Fitting a minibinder to a bacteriocin-protection protein

A protein surface that mixes charged and nonpolar groups poses a problem of exchange: a binder gains by covering hydrocarbon, but must compensate each polar group that it separates from water. The target here, a bacteriocin-protection protein of the YdeI/OmpD-associated family from Spirochaetaceae, presents such a surface across helices, strands and loops. All structures are computed, and every verdict on binding rests on prediction rather than measurement.

Target sequence: MSKQLLFHSRDEFRKWLQNNCSQDESVWLLFEKGKDSTTLSAHDALKEALCFGWIDGQFGKANESDDTKYSKKFSPRRKKSKWSEKNKKLAEALTQSGLMTEYGLQAIEDAKRDGMWNPQKKKDNLAEKILLLESALIEFPELYDTFKHYPPSGRKTLSYYFADAKKEETKKKRLTQIIDAIKSNKKSVM

Starting binder, 66 residues with two helices: DEEFLSSDELEEKYEEAKKLLEILIKIFIKKLKSKKGLSEKSKQLFKEKIAEYYNKAKFYEKYLNQ

A model of the two together, with the target as the first chain:
């Protein structure tokens, strides 16, 4: 269950975090839109959140009833959540300036222990492989439409078969095989 | 996707969308310049797919700017 909170300075939010950062519940912070804002900025709120092992997220629902404000959700970092390079740099700067608390340092140490501070980049990106095959099939619009309606497993199988070919000559041969398979309504070239 | 996306997760999705958009645009331009070229139907399908990834990247970019 989420609360809606409004702060006017980093110090106000920091005091709240000092008393509440161990809770499990998310909160929604309200921010005034525009140049005449009197509220804490969303960027400065993120800085304080990182100091206490918290993280910001998606824009909120409060905006519809009040067009002068928007909201962002703030929560404790989840276990095994990855750290982006942007937030790592912010956390390092906060540590260097002496603003980081023991709660924030613990979150960083947990991320290092869990491999989430420098997470392994994916070697294999299914979305890219599907894009490569779909792009090749766009030259055959009817086959492209048929492929788009295949079950996910069939799209995956054909996309790996096409995209894993390293030589262009091999890609052309595999594309021909895939075209024949789609015309025969098969999920693989075998 | 999840109802709650942290700024870490939003950044990851933004970078992925940008990468896929760049790949898609390069493929489209290469095929436009090929000897066969592209039919009008195929051009339209590429443009729709480019718009899809462009809007996805802009969606994530909006939430990353604070």
């Amino acid at each position: 269950m989420s609360k809606q909170l409004l702060f006017h300075s980093r110090d106000e939010f920091r005091k709240w975090l000092q008393n509440n950062c161990s809770q499990d519940e998310s909160v929604w912070l309200l921010f005034e839109k525009g140049k005449d804002s009197t509220t804490l900025s969303a960027h400065d709120a993120l800085k304080e959140a990182l100091c206490f092992g918290w993280i910001d997220g998606q824009f909120g629902k409060a905006n519809e009833s009040d067009d002068t404000k928007y909201s962002k959700k703030f929560s404790p970092r989840r276990k095994k959540s990855k750290w982006s390079e942007k937030n790592k740099k912010l956390a390092e700067a906060l540590t260097q300036s002496g603003l980081m608390t023991e709660y924030g340092l613990q979150a960083i140490e947990d991320a290092k222990r869990d491999g989430m501070w420098n997470p392994q980049k994916k070697k294999d990106n299914l979305a890219e492989k599907i894009l490569l095959l779909e792009s090749a099939l766009i030259e055959f619009p009817e086959l492209y439409d048929t492929f788009k309606h295949y079950p996910p497993s069939g799209r995956k199988t054909l996309s790996y078969y096409f995209a894993d070919a390293k030589k262009e000559e091999t890609k052309k041969k595999r594309l021909t095989q895939i075209i024949d398979a789609i015309k025969s309504n098969k999920k693989s070239v075998m | 996707d999840e109802e709650f996306l942290s700024s870490d997760e939003l950044e990851e999705k933004y970078e992925e969308a940008k990468k896929l958009l760049e790949i898609l645009i390069k493929i489209f331009i290469k095929k436009l310049k090929s000897k066969k070229g592209l039919s009008e139907k195929s051009k339209q399908l590429f443009k729709e797919k480019i718009a899809e990834y462009y809007n996805k990247a802009k969606f994530y970019e909006k939430y990353l700017n604070q």

Each design is compared with the parent sequence, the best so far, and its edits are carried forward only if it improves on that parent.

Against the target, the E3K+F4D design is predicted to perform on par with the parent sequence. Binder position 3 loses its backbone hydrogen bond to target Gln58. Phe4 lies against the target's Gly57, Gln58 and Lys73, whereas Asp4 forms a salt bridge with that lysine, which may repay the lost packing.

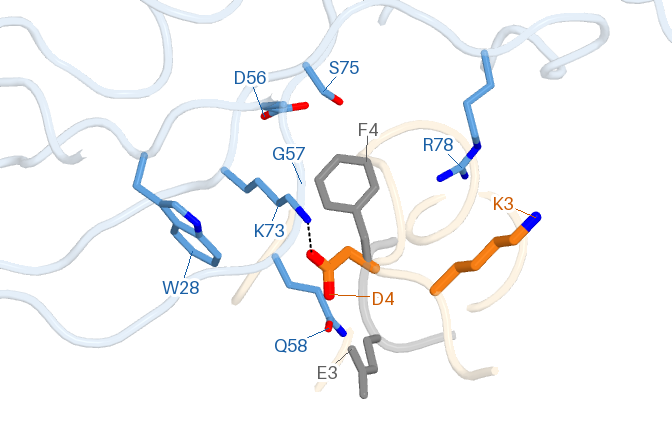
F4D+E3K near target Gly57, Gln58 and Lys73, with old side chains gray, new ones orange and target residues blue. The close-ups each come from a single predicted structure, whose polar contacts are dashed; some don't hold up in repeat predictions, and the text doesn't count them.

Where F4D+L5M+S6N+E12D is made, predicted affinity is preserved. Asp4 again pairs with target Lys73, and Asn6, like serine, rests on target Ile55. Position 5 gives up a backbone hydrogen bond to target Gln58, and position 12 a salt bridge to target Lys82, so neither link appears essential.

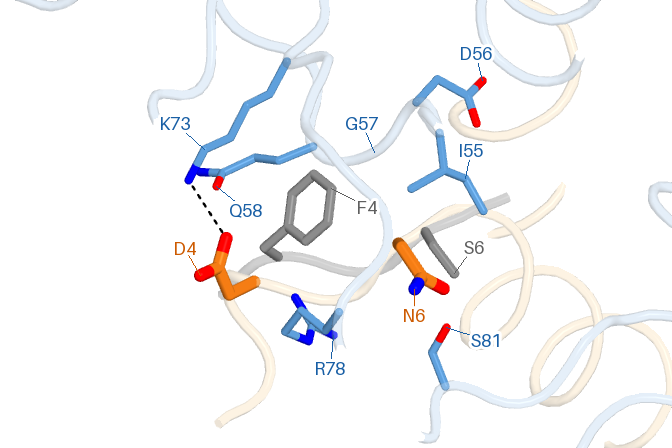
F4D+S6N beside target Ile55, Gln58 and Lys73.

The binder bearing S42Q+K49L is expected to stick to the target better than the parent sequence. Ser42 hydrogen-bonds to the backbone of target Ile138; the longer Gln42 bonds to that of Glu139 and touches both residues. Leu49 stays against target Glu134, without the lysine's salt bridge or its contact with target Leu131. Elsewhere some contacts lapse, while binder Glu16, Glu52 and Tyr53 gain polar links to target Asn125, Lys148 and Glu134, respectively. The benefit may lie in this rearrangement, and both edits enter the parent sequence.

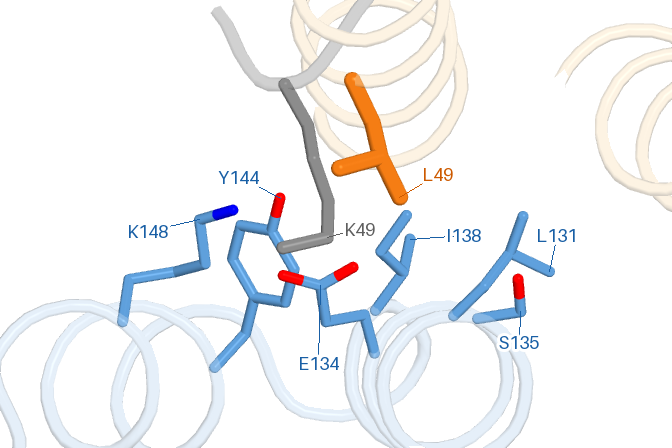
K49L among target Leu131, Glu134 and Ile138.

In the model, the L5N+L20I design seems to bind less strongly than the parent sequence. Asn5 loses the backbone pairing with target Gln58, and binder Glu3 and Phe4 shed contacts too. Ile20 meets the same target residues as leucine, Ala127, Glu128 and Leu131. Either the loosened loop or isoleucine's different branching could be responsible.

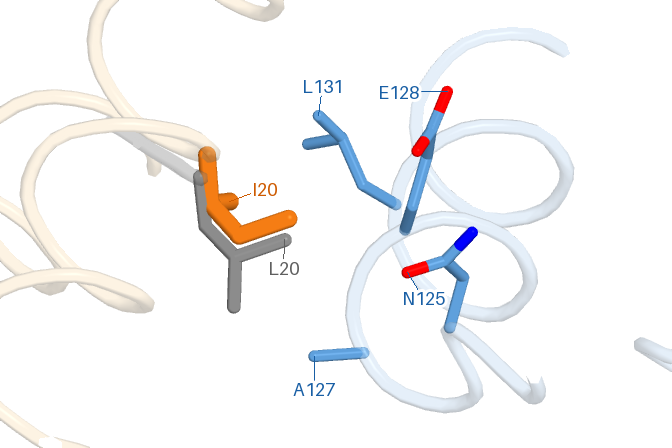
L20I facing target Ala127, Glu128 and Leu131.

The S7P+L45Q design performs far worse than the parent sequence in the prediction. Proline, lacking both an amide hydrogen and a hydroxyl, forfeits the hydrogen bonds from Ser7 to target Asp56 and Asn87, and neighboring Asp8 loses its salt bridge to target Arg77. Gln45 keeps the leucine's contacts with target Ile138, Pro141 and Tyr144 and adds hydrogen bonds, but brings a polar amide to a largely nonpolar patch. Both changes are plausible costs.

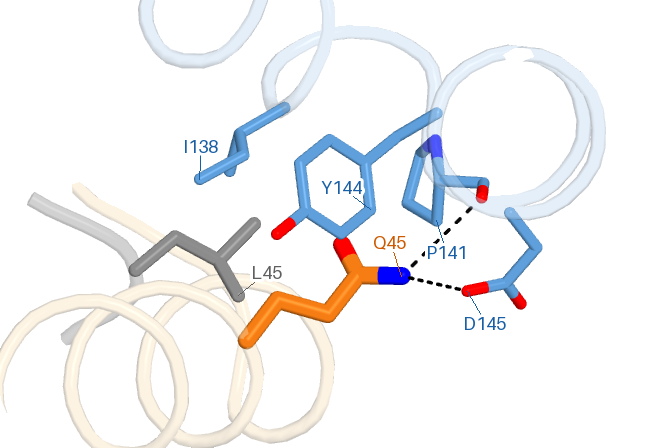
L45Q with target Ile138, Pro141, Tyr144 and Asp145.

With F4L+E12Q+L24F+K41A, computed affinity falls steeply. Leu4 shifts onto target Gln58, Gln12 gives up the salt bridge to target Lys82, and Ala41 no longer reaches target Pro141. Phe24 still meets target Leu131. Since positions 4 and 12 have tolerated change, suspicion falls on the bulky ring at 24 or the truncation at 41.

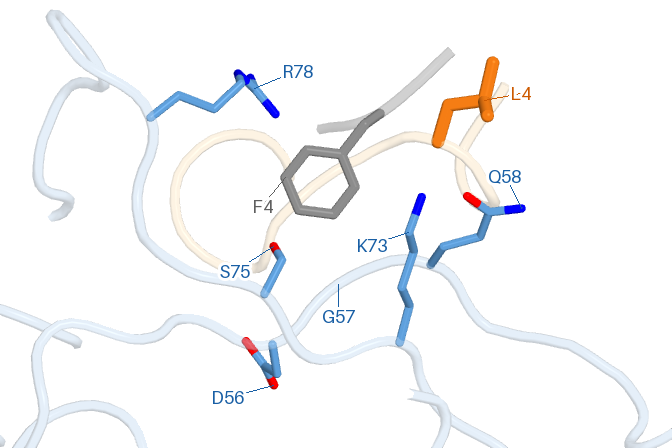
F4L near target Gly57, Gln58 and Lys73.

The binder bearing S6N+Q66N is predicted to hold the target as well as the parent sequence. Asn6 maintains the contact with target Ile55, while the shorter Asn66 leaves target Phe59 and only grazes Ala42 and Lys72. That terminal contact apparently contributes little.

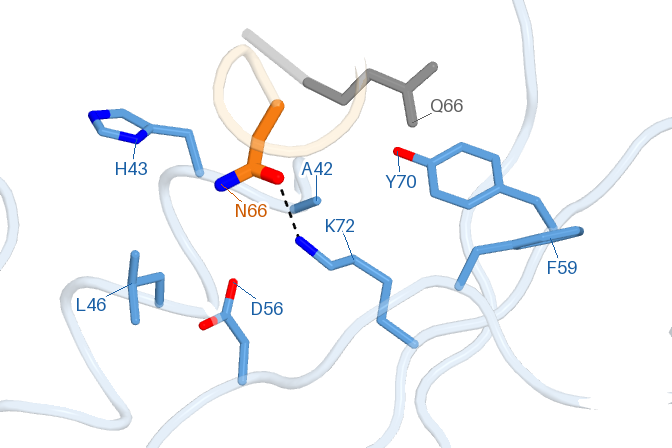
Q66N near target Ala42, Phe59 and Lys72.

The calculation suggests that the I27M+Y63L design binds less strongly than the parent sequence. Met27 remains against target Ser135, but Leu63 scarcely reaches target Phe59, on which the tyrosine rests. Loss of this aromatic pairing is a reasonable explanation, although binder Gln42 also loses its hydrogen bond to target Glu139.

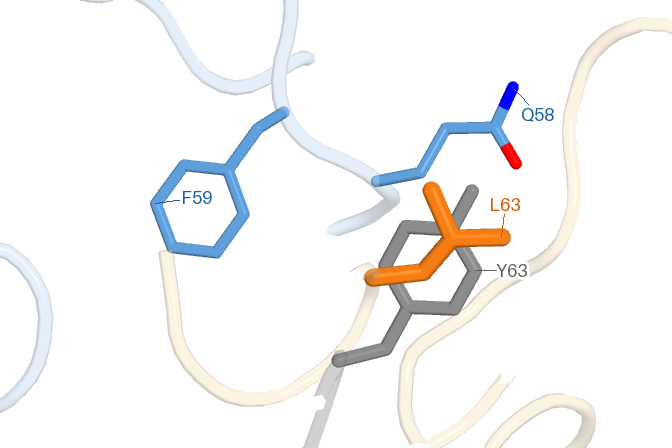
Y63L beside target Gln58 and Phe59.

Against the target, the D8E+E12F design is modelled as level with the parent sequence. Glu8 preserves the carboxylate's links to target Arg77, Ser84 and Asn87 despite its extra methylene. Phe12 exchanges a salt bridge with target Lys82 for packing against Lys82 and Ser84, seemingly an even trade.

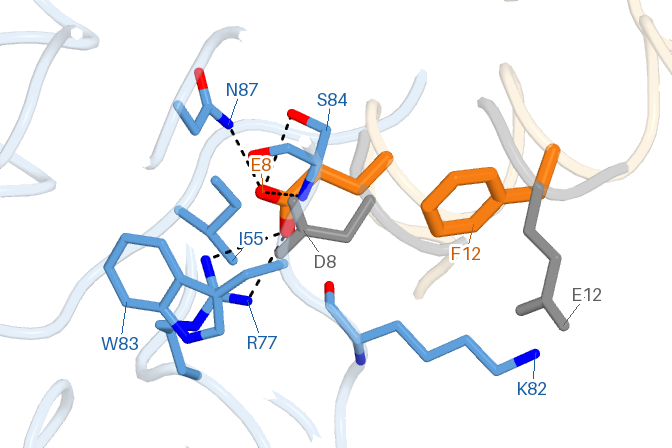
D8E+E12F among target Arg77, Lys82, Ser84 and Asn87.

Where F4N+L20Y is made, predicted affinity drops sharply. Asn4 replaces the phenylalanine's packing with a backbone hydrogen bond to target Gln58. Tyr20 loses the leucine's contact with target Leu131 and hydrogen-bonds to Asn125, while binder Glu16 and Tyr53 lose their hydrogen bonds. Given the tolerance of aspartate at 4, a poorly fitting ring at 20 is the likelier cause.

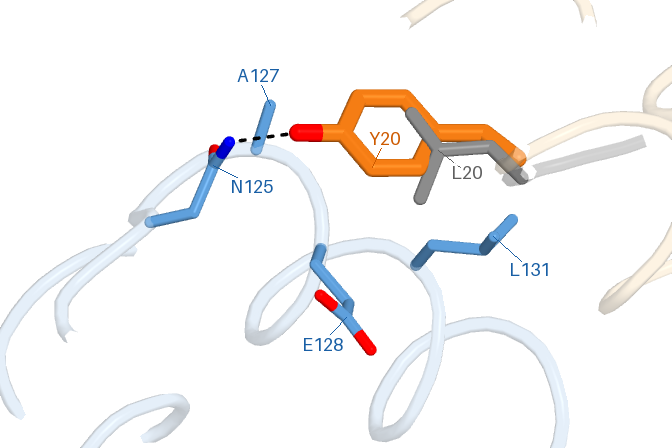
L20Y with target Asn125, Ala127, Glu128 and Leu131.

The binder bearing E11D+E12F+K41F+Q42M is computed to stick better than the parent sequence. Asp11 retains the glutamate's hydrogen bond to target Ser84 and adds one to the backbone of Lys86. Phe12 trades its salt bridge for contact with target Lys82, Trp83 and Ser84. Phe41 replaces lysine against target Pro141, whose ring suits an aromatic partner, and Met42 covers target Ile138 and Glu139 without the glutamine's hydrogen bond. No edit can be credited alone, and all four pass into the parent sequence.

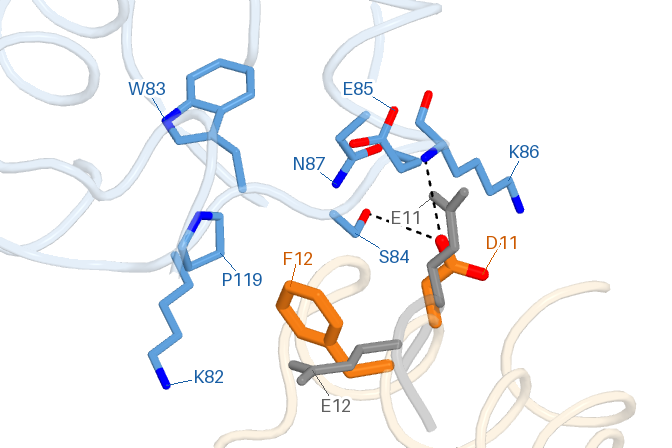
E11D+E12F along target Lys82, Trp83, Ser84 and Lys86.

Made in this background, S6N+Q66N seems in the model to bind about as strongly as the parent sequence. Asn6 settles on target Ile55, which serine now only brushes, and Asn66 keeps the contact with target Phe59. These small polar substitutions again appear neutral.

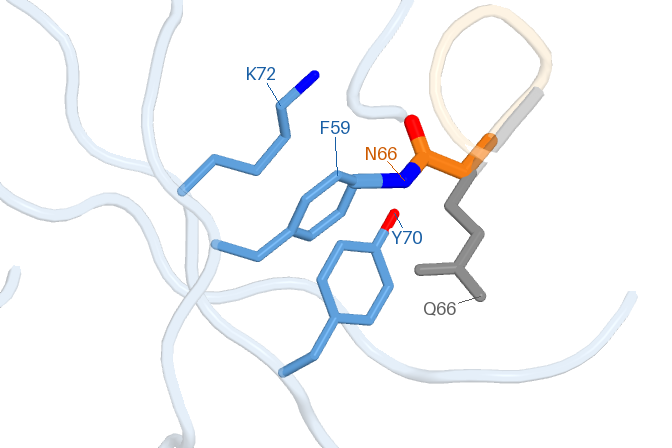
Q66N near target Phe59, Tyr70 and Lys72.

The I27V+L38Y+L45R+E52K design is predicted to perform far worse than the parent sequence. Val27 largely withdraws from target Ser135, and position 38 has no lasting contact before or after. Arg45 gains a salt bridge to target Asp145 but leaves Pro141, while the charge reversal at 52 removes the bridge to target Lys148. As with glutamine, a new polar bond at 45 accompanies a large decline, which suggests a preference for hydrocarbon there.

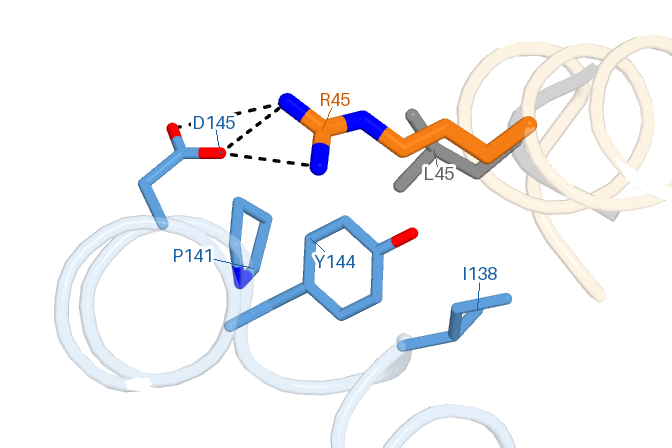
L45R with target Ile138, Pro141, Tyr144 and Asp145.

With F4D+M42Q, modelled affinity holds steady. Asp4 loses the backbone bond to target Gln58 and finds no stable partner, while Gln42 recovers its bond to the backbone of target Glu139. Unless these effects cancel, methionine is probably not the main source of the earlier gain.

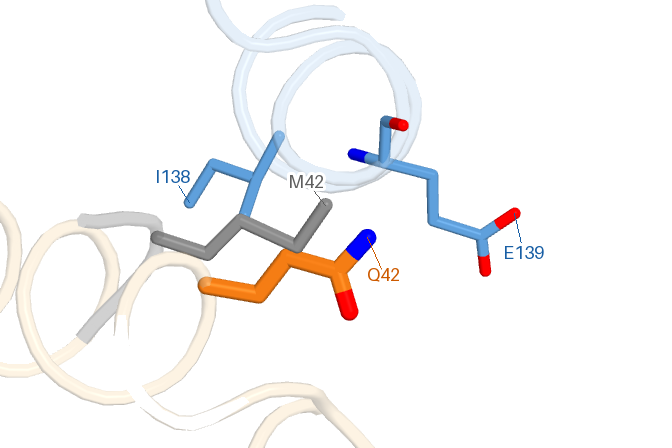
M42Q beside target Ile138 and Glu139.

The binder bearing L5V+L20E+L24V+Y53W is expected to stick far less well than the parent sequence. Val5 pairs with the backbone of target Gln58, but Glu20, Val24 and Trp53 all lose their predecessors' contact with target Leu131, and the binder shifts position. The hydrogen bond from Tyr53 to target Glu134 also disappears. Uncovering Leu131 and placing a carboxylate near target Glu128 probably both contribute.

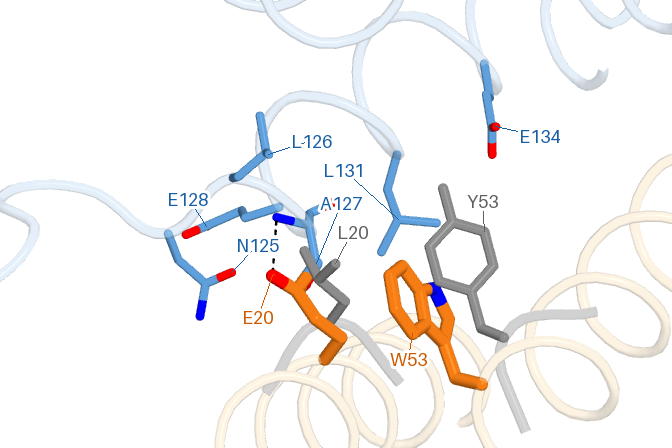
L20E+Y53W near target Asn125, Glu128, Leu131 and Glu134.

It appears from the prediction that the L20M+L24I design binds much less strongly than the parent sequence. Both new side chains keep the leucines' partners, including target Leu131, although binder Tyr53 loses its hydrogen bond to target Glu134. The contacts do not readily explain so large a decline; exact side-chain shape may matter.

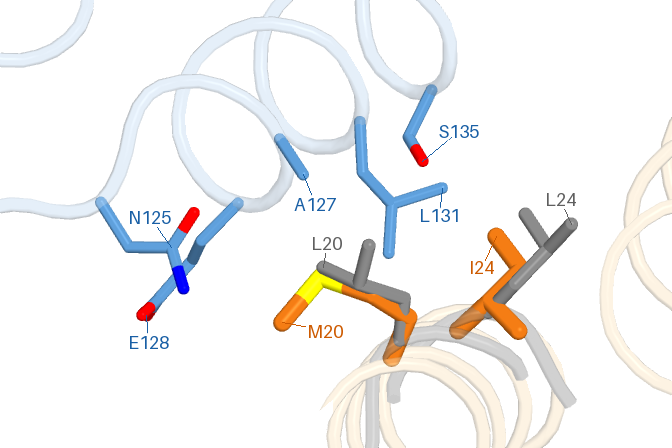
L20M+L24I facing target Ala127, Glu128, Leu131 and Ser135.

The best design overall differs from the start by E11D+E12F+K41F+S42M+K49L. It is predicted to bind better than the starting binder, and its interface is modelled with confidence.

Final sequence: DEEFLSSDELDFKYEEAKKLLEILIKIFIKKLKSKKGLSEFMKQLFKELIAEYYNKAKFYEKYLNQ

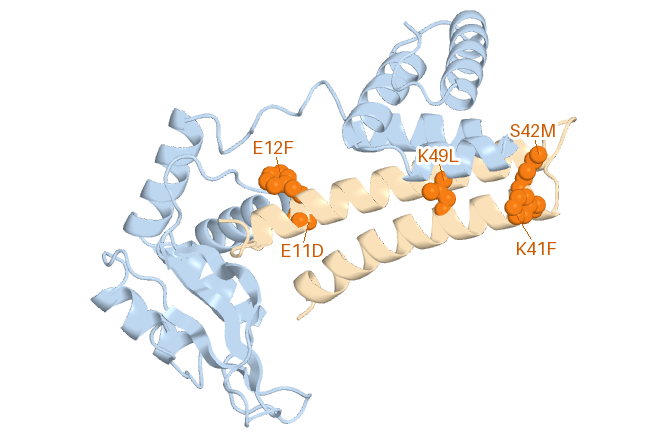
The final complex, with the target pale blue, the binder pale orange and side chains that differ from the start as orange spheres.

The predictions favor a closely fitted nonpolar face against the target's helices: binder Leu20 and Leu24 on target Leu131, and binder Leu45 on target Ile138, Pro141 and Tyr144. Every design that replaces one of these leucines fares worse, though always alongside other edits. Around them, the favored binder combination has Phe41 and Leu49, methionine or glutamine at 42, Glu52 paired with target Lys148, and Tyr53 bonded to target Glu134.

At the polar part of the site, the predictions favor binder Ser7 bonded to target Asp56 and Asn87, a carboxylate at 8 for target Arg77 and Ser84, and Asp11 with Phe12 along the target stretch from Lys82 to Lys86. An aromatic ring at 63 appears to suit target Phe59, while binder positions 3, 4, 6 and 66 allow some latitude. The changes to avoid, on this computed evidence, are proline at 7, polar residues at 45, a positive charge at 52, and even conservative reshaping of the leucines at 20 and 24.